User: The target is thiamine biosynthesis protein ThiS from Desulfobulbales.

Target sequence: MQVRVKLLGTLPSSYRGIYPPEGLILGVPAKTTISGLVDMLGIPREQVALVTINGLLAKADDPAVENAVIKMMQHLAGG

Starting nanobody, numbered sequentially like the target: QVQLQESGGGLVQPGGSLRLSCAASGDISSIKAVGWYRQSPGKQRELVATILSRGDSAHVYSVKGRFTISRENAKNAWYLQMNSLKPEDTGVYYCHAFLSFGRESWGQGTQVTVSS

Expert: Every structure and every verdict on binding here comes from computation, not from experiment.

User: What does S57N/A58L do to the starting binder?

Expert: Predicted affinity falls. In the binder's CDR2, A58 rests against target V28 and M40, while S57 only grazes the same area. Both replacements are larger and may crowd it, but the variant has no reliable pose in which to check. The starting sequence remains the working design.

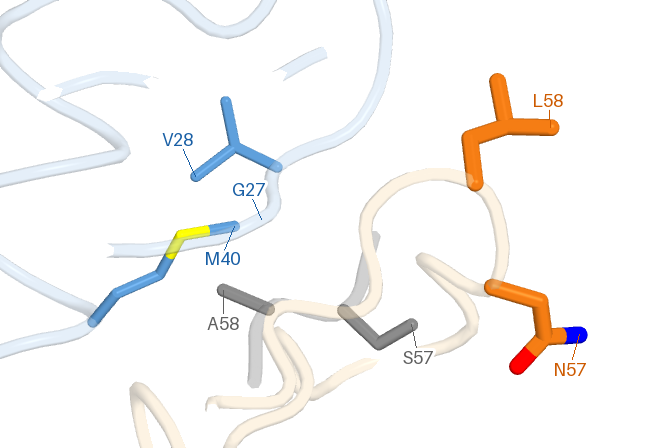
S57N/A58L overlaid on the earlier pose near target G27, V28 and M40, with old side chains gray, new ones orange and target residues blue. Each close-up shows one of several predicted models, with close polar atoms joined by dashes; the text follows the consensus of the predictions, so the two can differ.

User: What about K32I alone, in CDR1?

Expert: It is predicted to weaken binding, so the lysine stays. Binder K32 forms a salt bridge with target D39, though it also lies near the like charge of target R45. Isoleucine can make neither interaction, and the binding mode becomes uncertain. The salt bridge seems to be worth more than relief from the repulsion.

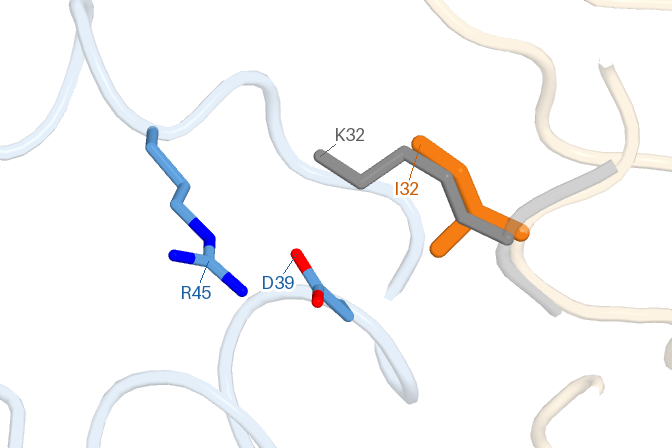
K32I beside target D39 and R45.

User: How does A33Y/D56K/H59Y fare?

Expert: This variant is inferior by the score and is set aside. Binder A33 skims target D39, and D56 skims target P29 and M40. Binder H59 lies against target G27 and shares a backbone hydrogen bond with it. Tyrosine could keep such a bond in principle, but without a dependable pose the loss cannot be traced to any one swap.

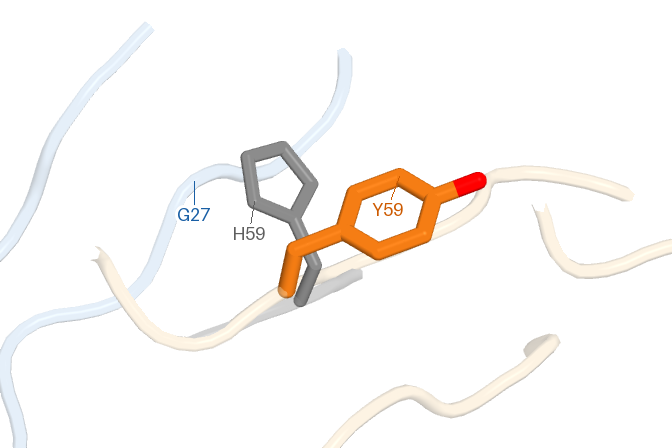
H59Y overlaid on the earlier pose beside target G27.

User: And L52R/E104D?

Expert: The pair is expected to reduce affinity and is dropped. Binder L52 lies on the target's helix at G36, D39 and M40, while E104 in CDR3 forms a salt bridge with target R16. Arginine puts a charge into a largely nonpolar contact, and aspartate shortens the reach toward R16. Either could matter, and the new placement is unresolved.

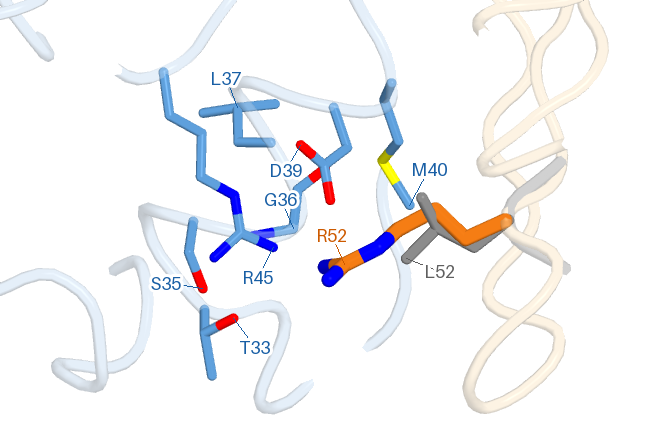
L52R overlaid on the earlier pose near target G36, D39 and M40.

User: What happens with A33Y/T50F/H96E?

Expert: It is predicted to be deleterious, and the working design stands. Binder T50 touches target M40 and hydrogen-bonds to its backbone, which a phenylalanine side chain cannot do. Binder A33 and H96 only brush target D39 and R16, respectively. No convincing complex emerges, so the missing hydroxyl and the added bulk are only possible causes.

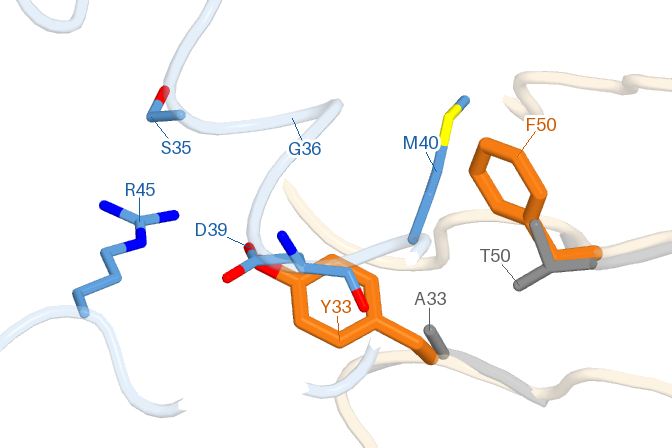
A33Y and T50F overlaid on the earlier pose near target G36, D39 and M40.

User: What is the result for S57G/H59L/F98Y?

Expert: Predicted affinity falls, so none is kept. Binder F98 covers target D39, G42, I43 and P44, and tyrosine adds a polar group to that ring. Meanwhile glycine may loosen CDR2, and leucine replaces the histidine lying against target G27. The pose is too uncertain to separate these effects.

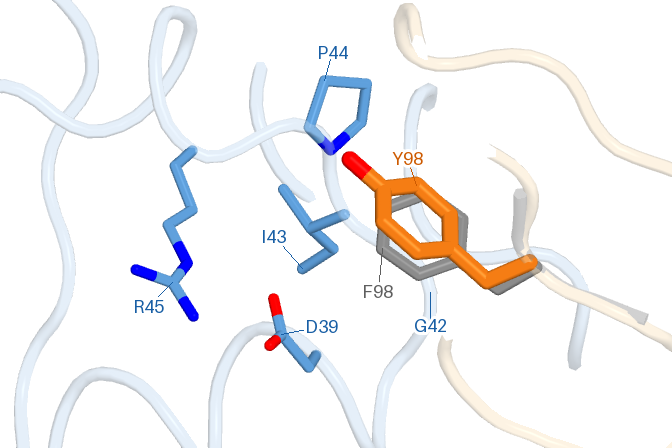
F98Y overlaid on the earlier pose near target D39, G42, I43 and P44.

User: How about L52F by itself?

Expert: It is predicted to weaken binding, and leucine stays. Phenylalanine is hydrophobic too, yet the binder no longer settles clearly on the target. This suggests that the surface formed by target G36, D39 and M40 selects for shape, with leucine's branched side chain fitting better than a flat ring.

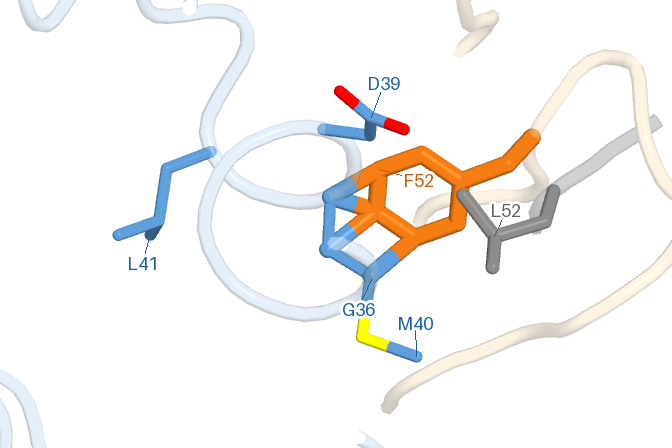
L52F beside target G36, D39, M40 and L41.

User: What does T50R do?

Expert: Arginine is inferior by the score and is not adopted. The binder's small threonine sits close enough to target M40 to hydrogen-bond with its backbone. Arginine can donate hydrogen bonds as well, but is probably too long for that spacing, and the variant has no trustworthy pose.

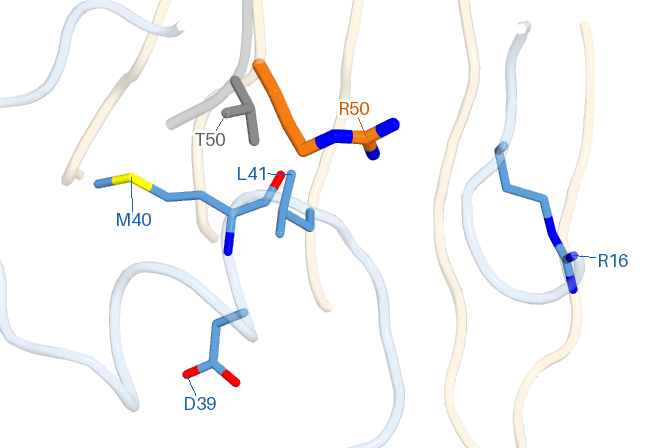
T50R near target R16, D39, M40 and L41.

User: And T50K?

Expert: Lysine is also expected to reduce affinity, so threonine remains. Although target D39 is nearby, no well-defined complex forms to show a salt bridge. Both isolated swaps suggest that a long, charged side chain is a poor substitute for the short polar contact with target M40.

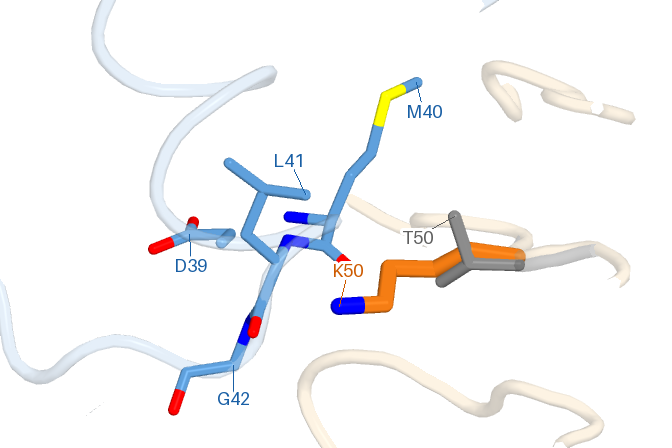
T50K overlaid on the earlier pose near target D39, M40, L41 and G42.

User: What about L52T/S100P/E104D?

Expert: The combination is predicted to be deleterious and is discarded. Threonine offers the target's helix less nonpolar surface than binder L52, and aspartate may fall short of target R16. Binder S100 has no stable contact, but proline could reshape CDR3. With the placement in doubt, these remain guesses.

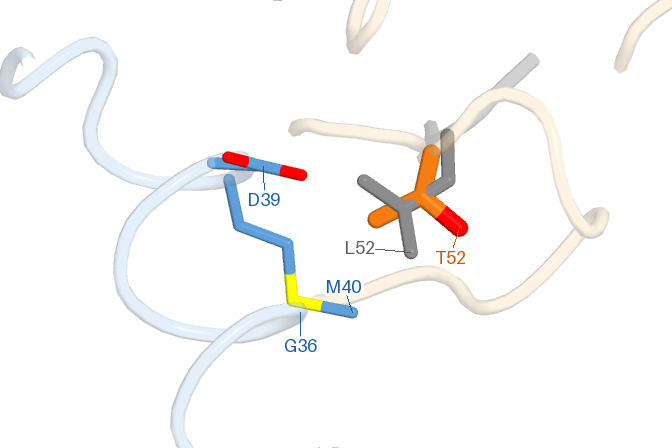
L52T beside target G36, D39 and M40.

User: How does F98L/E104Y compare?

Expert: It is predicted to be neutral, and the working design is unchanged. Binder L98 keeps target D39 and G42 but loses I43 and P44. Binder Y104 gives up the salt bridge yet still lies against target R16, as binder H96 now does too. Elsewhere, binder Y61 loses its packing against target I25. Gains and losses may cancel, but the salt bridge appears dispensable.

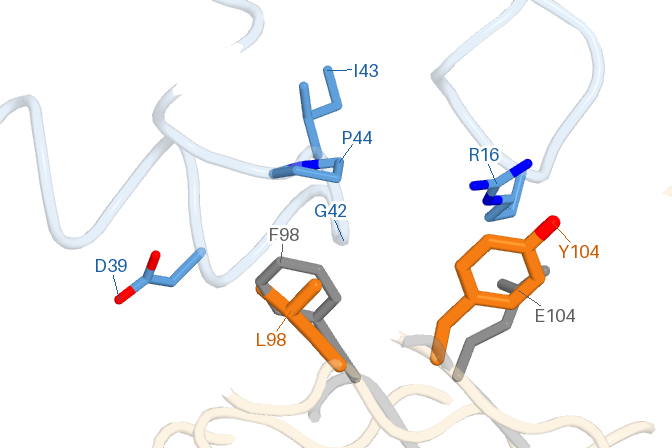
F98L and E104Y with target R16, D39, G42, I43 and P44.

User: What comes of D56K/S57A/R103G?

Expert: Predicted affinity rises, and this becomes the working design. Binder D56 only grazed target P29, whereas K56 rests against it, plausibly through lysine's long aliphatic stem. Binder A57 stays as peripheral as the serine, position 103 has no lasting contact before or after, and H59 loses its packing on target G27. The P29 contact may explain the gain, but no swap is isolated, and D56K also belonged to an earlier, inferior variant.

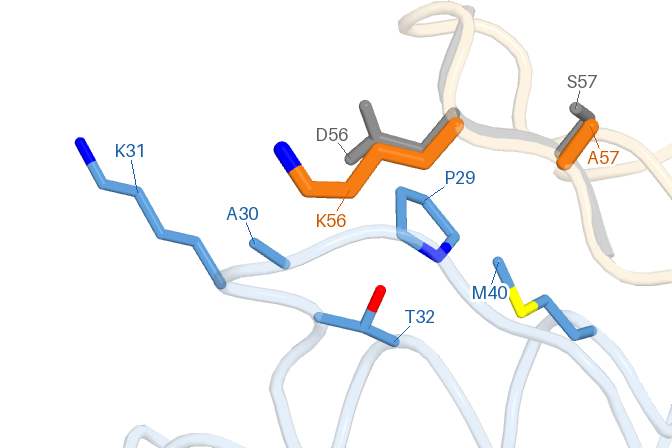
D56K and S57A near target P29, A30, K31, T32 and M40.

User: On that background, what does L52W/A58Q/F98K do?

Expert: Predicted affinity falls sharply, and all three are rejected. Binder L52 and A58 both touch target M40, and both become larger. Lysine replaces the binder's ring over target G42, I43 and P44 with a charged chain. Several nonpolar contacts are probably disturbed at once, although no reliable structure shows how.

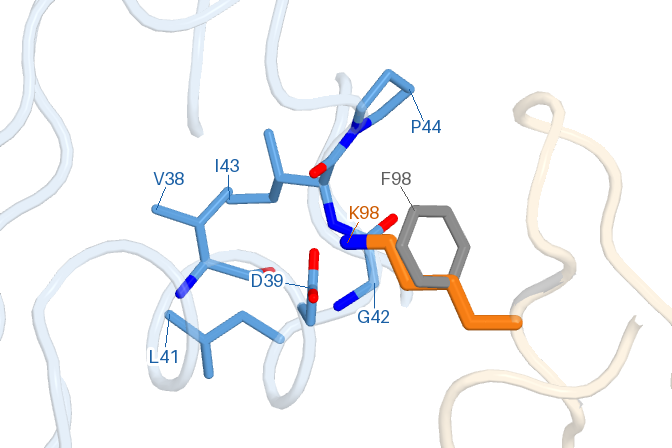
F98K overlaid on the earlier pose near target D39, G42, I43 and P44.

User: And L52T/A57P/F98L?

Expert: This variant is far inferior by the score, so the working design holds. It shrinks the binder's side chains on the target's helix and adjoining loop, while proline constrains the CDR2 backbone. F98L was tolerated alongside E104Y, which points tentatively toward the other two swaps, but there is no clear pose to inspect.

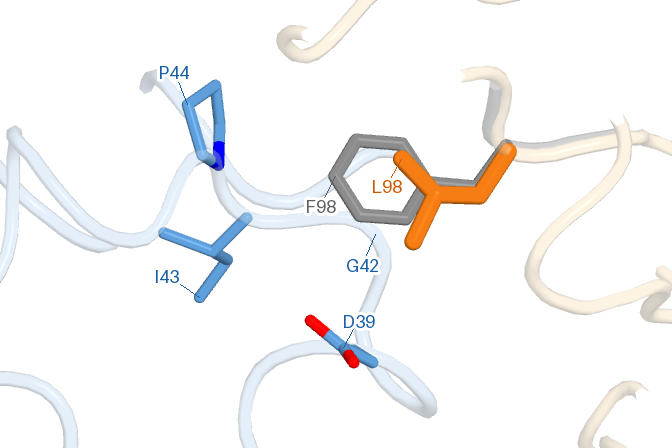
F98L overlaid on the earlier pose near target D39, G42, I43 and P44.

User: What about T50V/L52R/G102S?

Expert: It is predicted to weaken binding greatly and is not carried forward. Valine matches binder T50 in size but lacks the hydroxyl that bonds to the backbone of target M40. Arginine again replaces the leucine on the helix, while binder G102 only skirts target P44. The docking is uncertain, and the hydroxyl's own contribution cannot be separated.

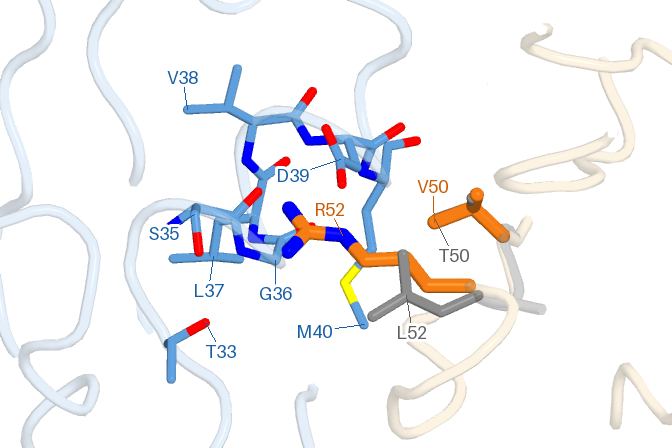
L52R and T50V overlaid on the earlier pose near target G36, D39 and M40.

User: How does S100R/E104W fare?

Expert: The pair is expected to enhance affinity, and both swaps join the working design. Binder W104 lies against target R16 in place of the glutamate's salt bridge. A broad aromatic ring suits arginine, offering contact to its stem and potentially a cation–π interaction. Position 100 makes no consistent contact as either residue, so tryptophan is the likelier contributor, though it is not tested alone.

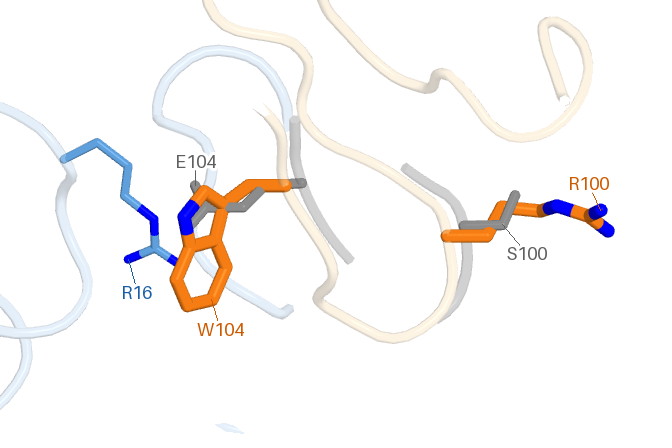
E104W and S100R, with target R16.

User: What does R54E do?

Expert: It is predicted to be beneficial and enters the working design. Neither arginine nor glutamate at this CDR2 position holds a contact with the target. Nearby, binder K56 gains contact with target T32 and loses a hydrogen bond to the backbone of target K31. The charge reversal may act on the loop or at longer range, but the contacts do not really explain the gain.

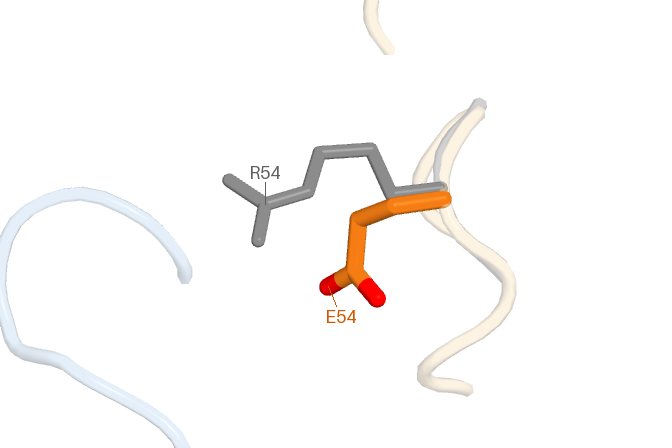
R54E, with no target residue close enough to be drawn.

User: And K32R/A33L/L52Y?

Expert: It is expected to reduce affinity severely, so the working design is retained. Arginine keeps the charge that binder K32 presents to target D39, but changes its geometry. Leucine enlarges binder A33, which skims target D39 and M40, and tyrosine puts another ring at position 52. Crowding along the helix is plausible, though no credible pose confirms it.

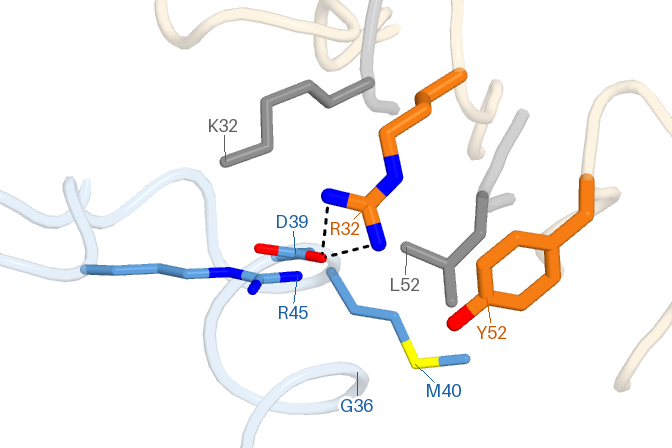
L52Y and K32R near target G36, D39, M40 and R45.

User: Which design comes out best overall?

Expert: The one carrying R54E/D56K/S57A/S100R/R103G/E104W. It is far superior to the start by the score, and its interface is modelled with confidence.

Its sequence is: QVQLQESGGGLVQPGGSLRLSCAASGDISSIKAVGWYRQSPGKQRELVATILSEGKAAHVYSVKGRFTISRENAKNAWYLQMNSLKPEDTGVYYCHAFLRFGGWSWGQGTQVTVSS

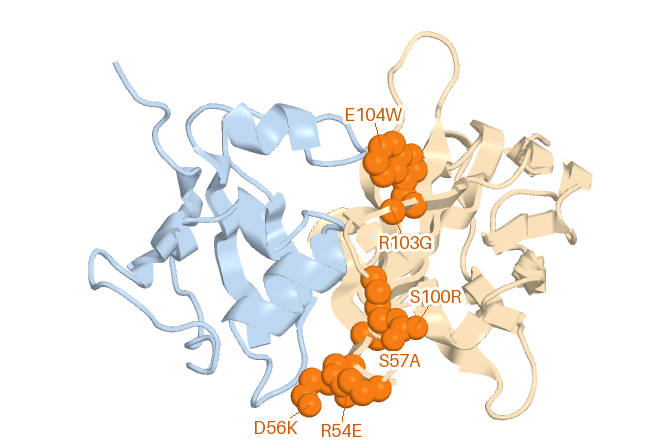
The whole final complex, with the target pale blue, the binder pale orange and the side chains that differ from the start as orange spheres.

User: What does this target want from a binder?

Expert: The predictions favor a close fit around target D39 and M40. On the binder, that means lysine at 32 for the salt bridge, a short hydrogen-bonding threonine at 50, leucine at 52 and a small alanine at 58. Single swaps support the first three choices, while the alanine rests only on combined ones. Binder F98 extends this patch over target G42, I43 and P44, though leucine is tolerated in one combination.

Around target R16, the predictions favor aromatic contact, with binder W104 alongside Y37, H96 and W106. Backbone hydrogen bonds tie binder H59, Y61 and R45 to target G27, I25 and I18, respectively. At the rim, the favored binder has lysine at 56 against target P29 and T32, and glutamate at 54 despite its lack of direct contact.

The swaps to avoid are those that remove the positive charge at binder position 32, put long charged side chains at 50, or replace the leucine at 52, since every variant doing so is predicted to bind more weakly.